Nanobody changes at the surface of a head-tail adaptor protein

The starting design is a 121-residue nanobody that sits against the head-tail adaptor protein from Rhodobacterales, using all three CDR loops and part of its framework. Every structure and outcome here is computed rather than measured, with each effect judged by comparing predicted interfaces.

Target sequence: MIRAGNMREQIKFERKTETVQPSGAVQVLWQHEQTMRAELVQESAEAFLSGVERTEDRKVFRLWACDWITTELHLIHDGYTYRIAKVLPIDRLCIELHCVNAVDEVQL

Starting binder sequence: QVQLQESGGGVVGPGGSLRLACAFSGRTSGINMIAWFRQTPGEERDFVAAIFWRSGRPSYGDFVEGRFTITRDNAKNTVNLQMNFLKPEDTADYYCAAIDGDDPLEKSLYWGQGTQVTVSS

Predicted complex (target, then binder):
């Protein structure tokens, strides 16, 4: 059963682009890929830990299946950037994205 | 808003074939896939097949067992479902659906009106 009405969160996907500078150095940029709606089904282990805020925030999003979403993308939600640790199929038409906060810079 | 219209339903004997078409128009920029579902009276709609918007890669429900083929015809703005080796249990209303992951109205799933397929001996 597909529950489209629960997909109220806005998430944005970014793809890494590498550009070779005239000096020969590689510039890494994260560029917008697409915005999508998703359900936030779980967030941070803080909900299970008494009184302590973790520095590594975790979220699980549920959304319609997409062929172009991979763990190479970044996900932006509420202004925070997340790495996609897993892309898991659920139901026939939906996936879950298991995301962790991208606290480290992704410079090369 | 995407708009959908199904056609191609009808009555066929067991082992026969039908080709359903889903014509789509309107806003398509956020569509992830177009899919076919089917429904018998009193039941929930069952997934039949989908085609992913960007890649054109198909996906099928388990009961299809290689009998159906979903294709997209960009020139005609249609998604077609070729149904072969039809069985009486394939009798249902068949619905085309568009799944739009980036709908500003938060309605992610759009349905056509349906087309009846009847497989009778």
């Amino acid at each position: 059963m597909i529950r489209a009405g629960n997909m109220r969160e806005q998430i944005k996907f970014e793809r890494k682009t590498e550009t070779v500078q005239p000096s020969g150095a590689v510039q890494v940029l994260w560029q917008h890929e697409q915005t999508m709606r998703a359900e936030l089904v779980q967030e941070s282990a803080e909900a299970f830990l008494s009184g302590v805020e973790r520095t590594e925030d975790r979220k699980v999003f549920r959304l319609w299946a997409c062929d172009w979403i991979t763990t190479e993308l970044h996900l932006i939600h509420d202004g925070y950037t997340y790495r996609i640790a897993k892309v898991l199929p659920i139901d026939r038409l939906c996936i879950e994205l298991h995301c962790v906060n991208a606290v480290d810079e992704v410079q090369l | 808003q995407v708009q959908l219209q199904e056609s191609g339903g009808g009555v066929v004997g067991p082992g026969g074939s039908l080709r359903l078409a889903c014509a789509f128009s309107g806003r398509t920029s956020g569509i992830n896939m177009i899919a076919w579902f089917r429904q018998t009276p009193g039941e929930e709609r069952d997934f039949v097949a989908a085609i992913f918007w960007r890649s054109g890669r198909p996906s099928y429900g388990d009961f299809v067992e290689g009998r159906f083929t979903i294709t997209r015809d960009n020139a005609k703005n249609t998604v077609n479902l070729q149904m072969n080796f039809l069985k009486p249990e394939d009798t249902a209303d068949y619905y085309c659906a568009a799944i739009d992951g980036d709908d500003p109205l938060e309605k992610s799933l759009y349905w056509g009106q349906g087309t009846q397929v009847t497989v009778s001996s």

Numbering runs sequentially along each chain and follows no antibody scheme. In the binder's CDR3, I99, S108 and L109 gather around target W64, while G101 and E106 hold target R37. In CDR2, F52, R54 and S55 cover target E33, Q34, A65, D67 and W68. CDR1 sets N32 against target C66 and M33 against target A65 and L93. Framework residues F37 and F47 also meet target L93, and D62 pairs with target R92. Each new design is made from the incumbent, the best so far, and compared with it.

The first design makes the change E106D in CDR3, where the glutamate forms a salt bridge with target R37. Predicted target engagement is comparable to that of the incumbent, which stays. The aspartate makes the same salt bridge, so this charge pair seems to tolerate a side chain one carbon shorter.

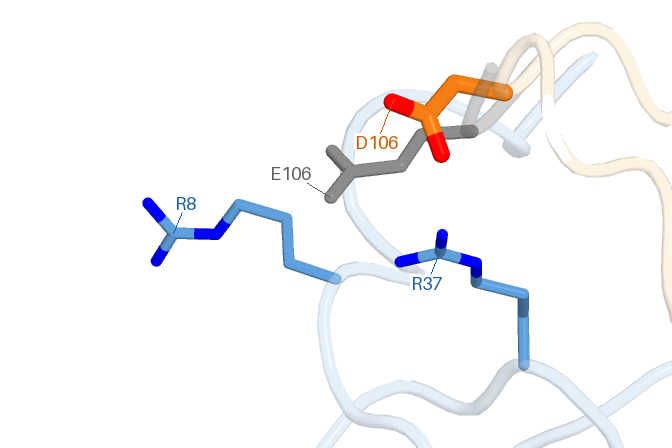
Binder change E106D near target R8 and R37, with the old side chain in gray, the new one in orange and target residues in blue. Each close-up shows one of several predicted models, with close polar atoms joined by dashes; only those that persist from model to model count as bonds in the text.

The next design combines N32I, I99Y and S108F. Binder N32 lies against target C66, and I99 and S108 against target W64. According to the prediction, the binder becomes far worse at holding the target. No reliable pose emerges, so the new contacts are unknown. Two added rings may crowd the tryptophan, but no single change can be blamed.

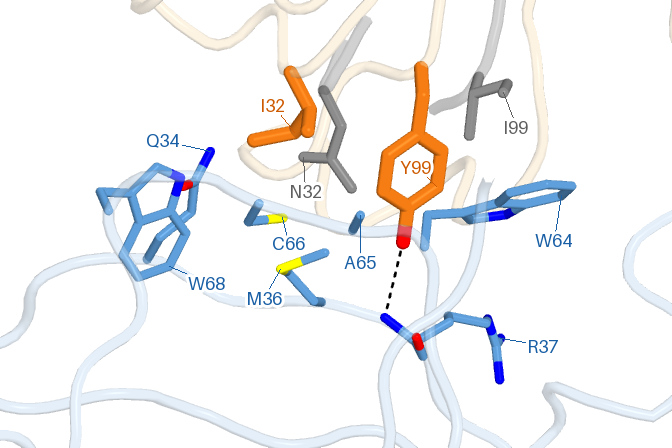
N32I and I99Y among target residues including W64, A65 and C66.

F52H, R54I and E106R come together. Binder F52 rests on target A65 and D67, while R54 and E106 form salt bridges with target E33 and R37, respectively. With these changes, the complex is expected to form far less readily. The binder cannot be placed with confidence. Plausible causes include removing both charge pairs and putting an arginine opposite target R37.

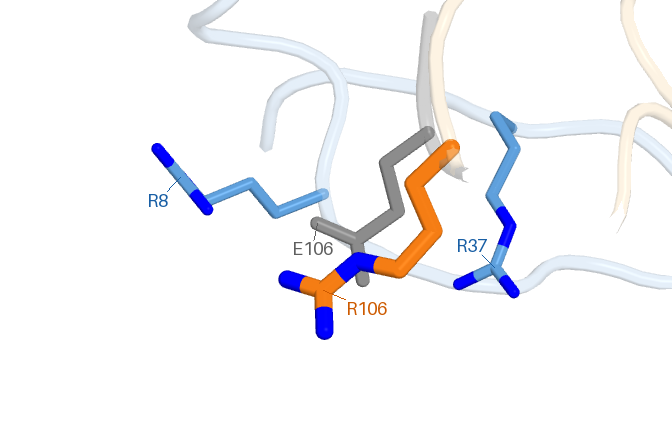
E106R beside target R8 and R37, with the variant laid onto the earlier design's pose.

R54Q alone replaces a CDR2 arginine that pairs with target E33, hydrogen bonds to target Q34 and leans on target W68. When it is modeled, the complex is destabilized, and its pose is uncertain. Glutamine can still hydrogen bond but is shorter and neutral, which suggests that arginine's reach or charge matters here.

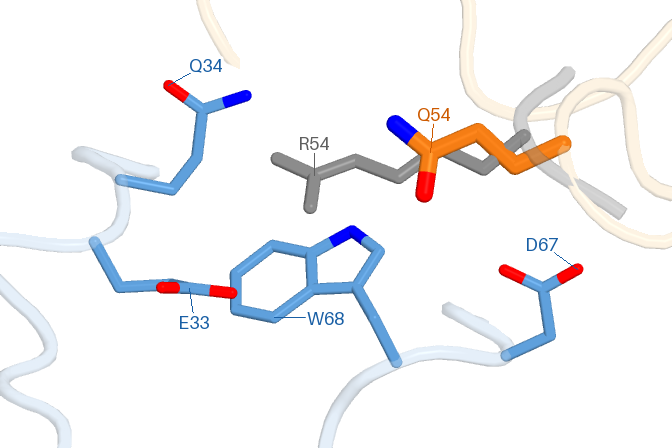
R54Q with target E33, Q34, D67 and W68.

L109I moves the branch point of a CDR3 side chain that touches target W64. The variant's predicted affinity increases, and it becomes the incumbent. Isoleucine keeps that contact and also reaches target I2 and A4. Elsewhere, binder W111 meets target I2, and N32 hydrogen bonds to the backbone of target W64. The gain probably reflects a wider nonpolar patch that takes in the target's N-terminus.

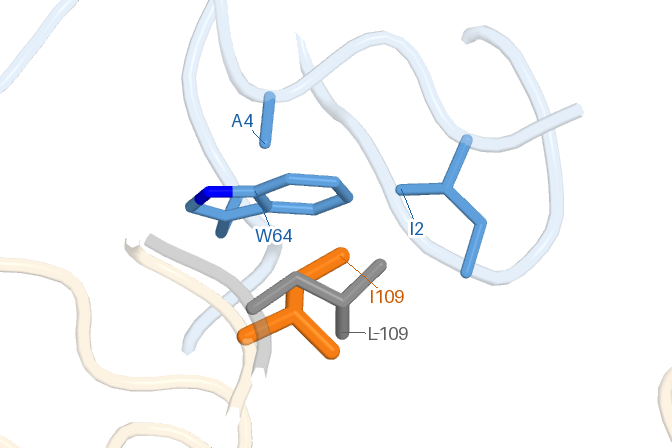
L109I with target I2, A4 and W64.

D103L, L105G and K107E all fall in CDR3. Binder D103 grazes target R37, K107 grazes target A4, and L105 has no consistent partner. The computed verdict for binding is improvement, and all three changes are carried forward. G105 now makes a backbone-to-backbone hydrogen bond with target M7, and neighboring P104 settles against target R8 and R37. L103 only brushes the target, and E107 makes no lasting contact.

The gain comes even though binder E106 loses its salt bridge to target R37 and N32 its bond to target W64. Glycine, flexible and lacking a side chain, may let the loop lie closer to the target, although this design alone cannot separate the three changes.

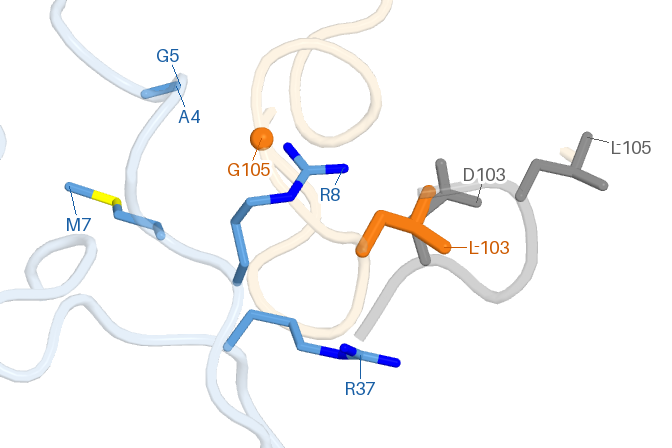
L105G and D103L near target M7, R8 and R37, with the old binder laid onto the new pose.

G105L by itself restores leucine where the glycine bonds to the backbone of target M7. Predicted engagement is greatly reduced relative to the incumbent, and no dependable pose is found. Because L103 and E107 remain, the comparison shows that glycine matters in this version of the loop, probably by allowing the two backbones to meet.

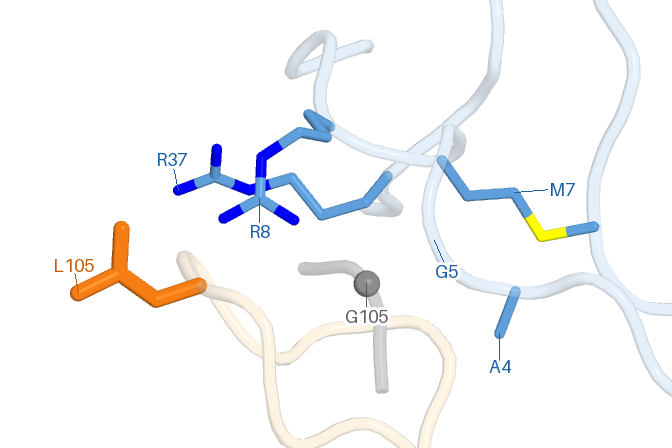
G105L near target A4, G5 and M7, with the variant laid onto the earlier design's pose.

Another design joins G105L to W53S and L103A. Binder W53 has no regular target contact, L103 skims target M7 and R37, and G105 bonds to target M7. The prediction makes this binder far worse at holding the target. L105 presses against target M7 and R8, but the backbone bond disappears and P104 leaves target R8 and R37. Leucine's packing seems a poor substitute for a closely seated loop, though the other changes may contribute.

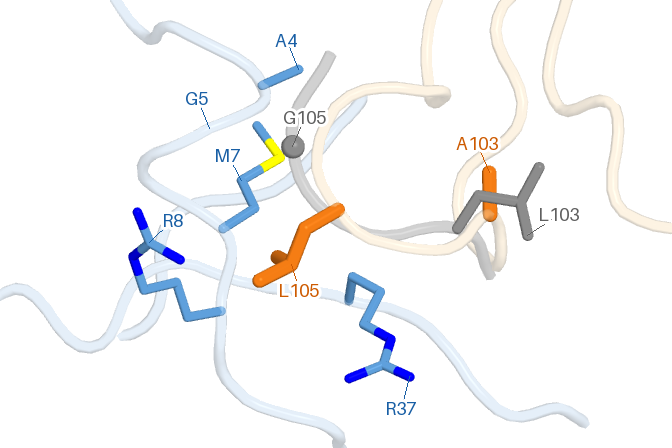
G105L and L103A with target residues including M7, R8 and R37.

D102S replaces a CDR3 aspartate that rests against target T35. With this change, the complex is expected to form more readily, and the design becomes the incumbent. Serine only lightly touches target T35, M36 and R37, so the contacts do not explain the gain. One possibility is that a small neutral group is easier to withdraw from water than a carboxylate.

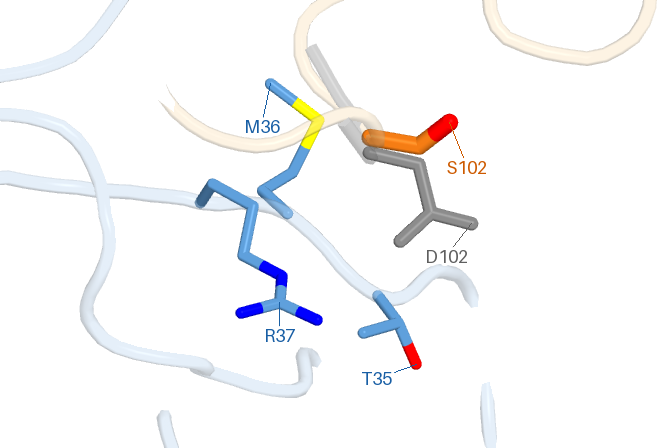
D102S beside target T35, M36 and R37.

R54Y, G101Y and G105R follow. Binder R54 engages target E33, D67 and W68, while G101 and G105 bond to the backbones of target R37 and M7, respectively. The modeled complex is strongly destabilized, with no trustworthy pose. Losing a salt bridge while adding bulk at two close backbone approaches could account for this, but the shares are unknown.

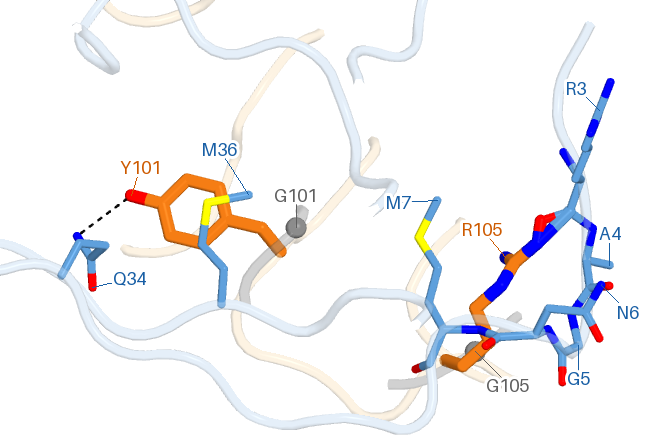
G105R and G101Y near target residues including G5, M7, Q34 and M36.

N32S, M33L and S108N are made together. In the incumbent, N32 hydrogen bonds to the backbone of target A65, M33 touches target A65 and L93, and S108 both touches and hydrogen bonds to target W64. Predicted affinity decreases sharply. S32 makes only glancing contacts, L33 keeps target L93 alone, and N108 meets target W64 without the hydrogen bond. Several modest-looking substitutions may add up because hydrogen bonds need precise geometry.

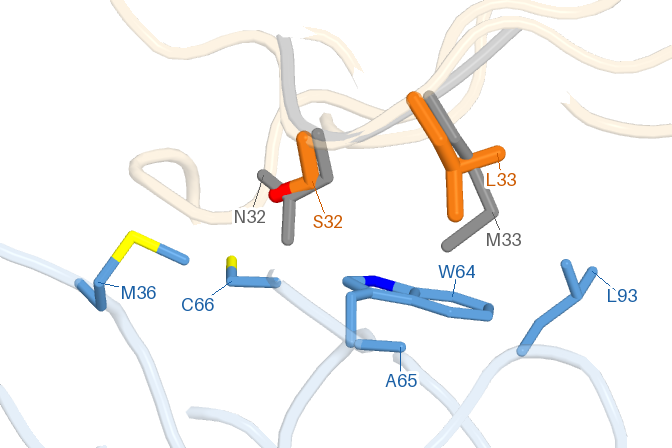
N32S and M33L with target M36, W64, A65, C66 and L93.

G105L is now tried with S102 present, again replacing the glycine bonded to target M7. The computed verdict for binding is severe impairment. Leucine lies against target I2, M7 and W64, but the backbone bond is absent. Extra nonpolar contact again appears unable to repay that loss.

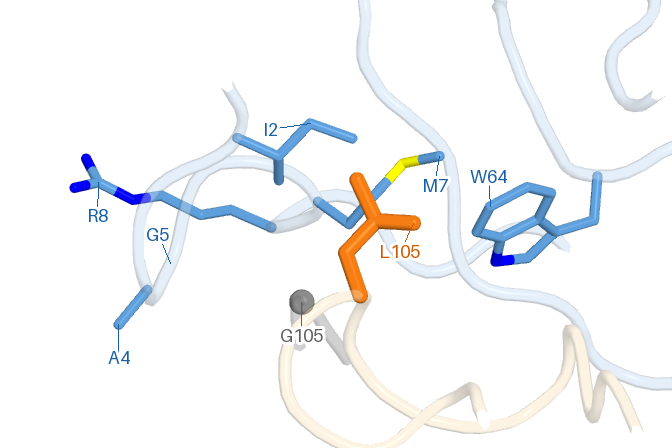
G105L among target residues including I2, M7 and W64.

I109L returns the starting residue to a position where isoleucine now touches only target W64. Predicted engagement is comparable to that of the incumbent, so I109 stays. Leucine has no persistent contact, and binder M33 comes away from target L93, yet neither shows in the outcome. Isoleucine's earlier advantage may depend on the surrounding loop, which has since changed.

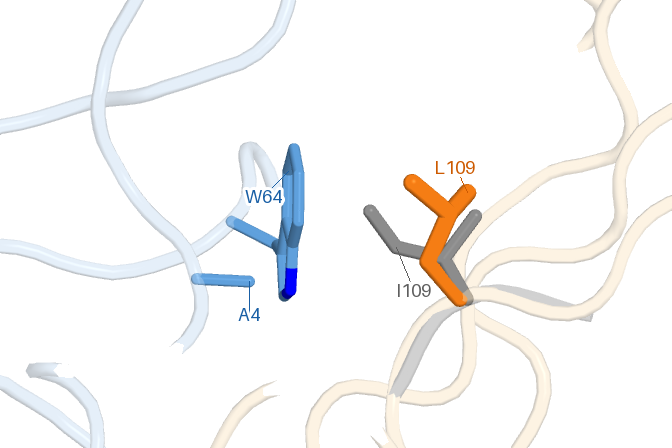
I109L beside target A4 and W64.

F52W, R57I and G105A span two loops. Binder F52 covers target A65 and D67, R57 grazes target D67, and G105 bonds to target M7. According to the prediction, the binder holds the target less well. W52 adds target C66, I57 has no stable contact, and A105 touches target A4 and G5 in place of the backbone bond. Binder S29 gains a backbone hydrogen bond to target Q34, but P104 leaves target R37, and R54 nears the like-charged target R15. Even a methyl group at 105 may shift the loop, although the CDR2 changes could also be responsible.

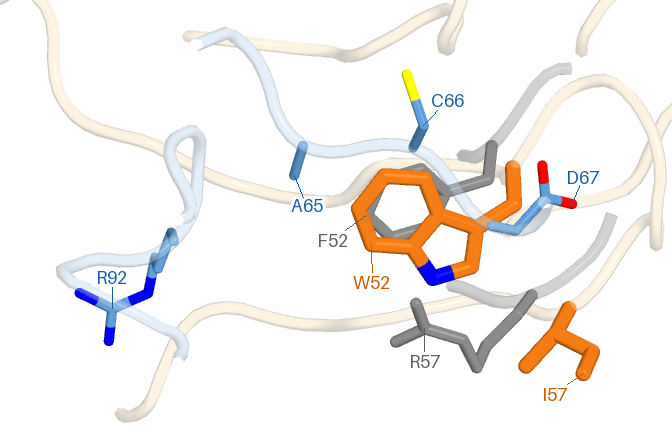
F52W and R57I with target A65, C66, D67 and R92.

G56A adds a methyl group to a CDR2 glycine that just reaches target D67. The complex is expected to form about as readily, and the incumbent stands. Alanine makes the same faint contact, suggesting room for a small side chain but little for it to do.

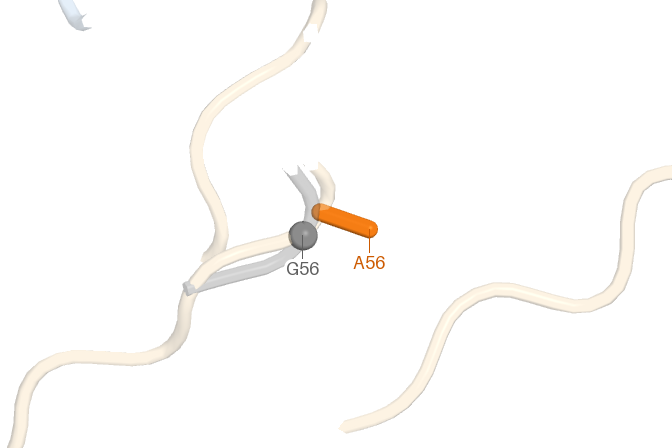
G56A, with no target residue close enough to be drawn.

S29W, N32W and F52R come next. Binder S29 has no consistent partner, N32 bonds to the backbone of target A65, and F52 lies over target A65 and D67. When these changes are modeled, the complex is destabilized. W29 finds no partner either, while W32 trades the hydrogen bond for contact with target Q34, M36 and W68. R52 forms a salt bridge with target D67 and binder S59 meets target R92, but R54 loses its bridge to target E33. The new interactions are apparently worth less than those they displace.

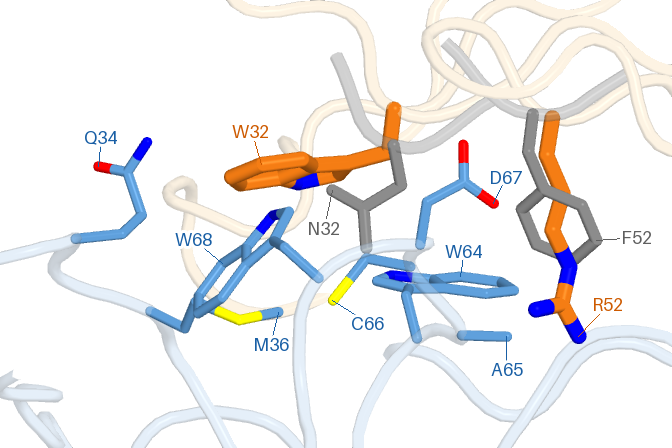
N32W and F52R near target residues including Q34, M36, D67 and W68.

I109V trims a carbon from the isoleucine beside target W64. Predicted affinity is roughly maintained, and the incumbent is kept. Valine still reaches the tryptophan, so the extra carbon seems dispensable in this loop.

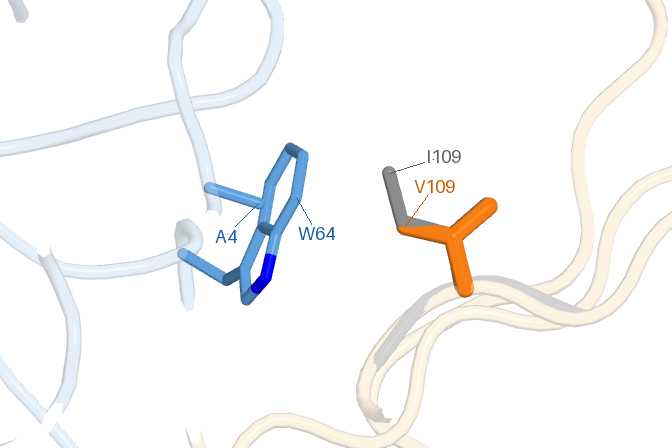
I109V beside target A4 and W64.

S59D replaces a CDR2 serine in slight contact with target R92. The computed verdict for binding is essentially no change, so S59 remains. Aspartate does form a salt bridge with that arginine. Binder D62 already pairs with it in the incumbent, however, and a second acid may gain little beyond the cost of shedding water.

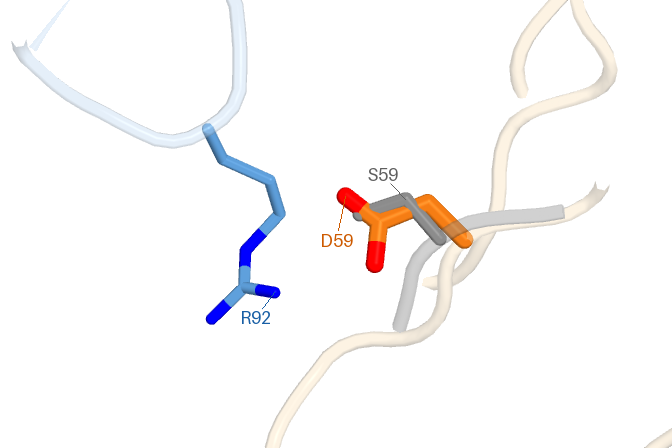
S59D beside target R92.

G101L puts a side chain on the CDR3 glycine whose backbone bonds to that of target R37. Predicted engagement is reduced relative to the incumbent. Leucine reaches target M36, W64 and C66, but the backbone bond goes, as does the packing of binder S108 against target W64. As at 105, bulk probably disturbs a close approach of the main chains.

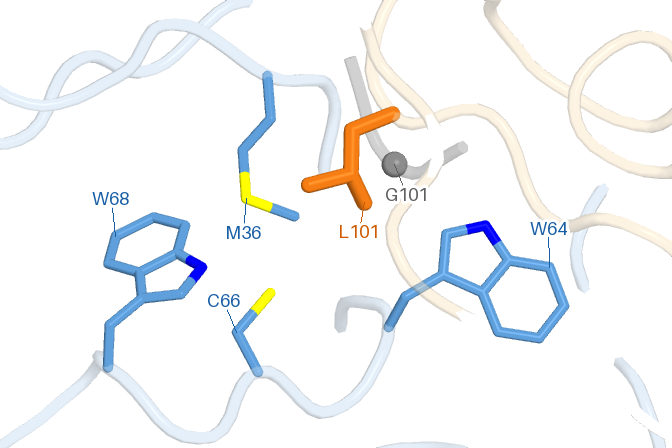
G101L with target M36, W64, C66 and W68.

The best design overall carries D102S, D103L, L105G, K107E and L109I. It is predicted to bind far better than the start, with moderate confidence in the modeled interface.

Final binder sequence: QVQLQESGGGVVGPGGSLRLACAFSGRTSGINMIAWFRQTPGEERDFVAAIFWRSGRPSYGDFVEGRFTITRDNAKNTVNLQMNFLKPEDTADYYCAAIDGSLPGEESIYWGQGTQVTVSS

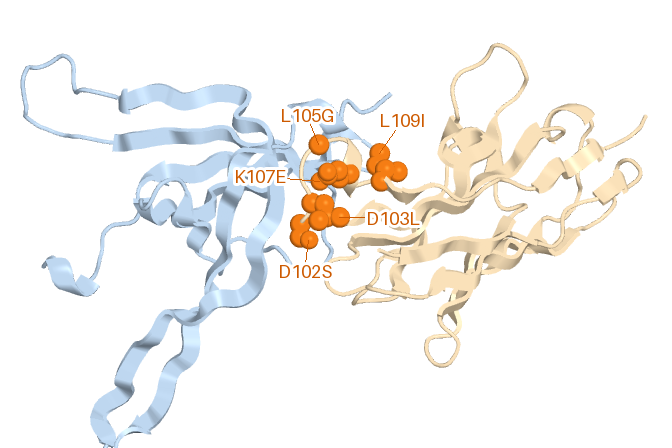
The whole final complex, with the target in pale blue, the binder in pale orange and side chains that differ from the start as orange spheres.

Against this target, the predictions favor a CDR3 that binds through its backbone. Glycines at binder 101 and 105 bond to target R37 and M7, with P104 resting on target R8 and R37, and serine is preferred to aspartate at 102. Around target W64, the favored design has nonpolar I99, a small hydrogen-bonding S108 and an aliphatic residue at 109, where isoleucine, leucine and valine fare similarly in the final loop.

Outside CDR3, the predictions favor arginine at binder 54, facing target E33 and W68. They also support keeping polar N32, nonpolar M33 and aromatic F52 around target A65, though these are only changed in combinations. Binder S55 at target D67, F37 and F47 at target L93, and D62 at target R92 persist but go untested. The changes to avoid are adding side chains at 101 or 105, removing the charge at 54, and trading established hydrogen bonds for bulk, since an added contact or salt bridge does not by itself improve predicted binding.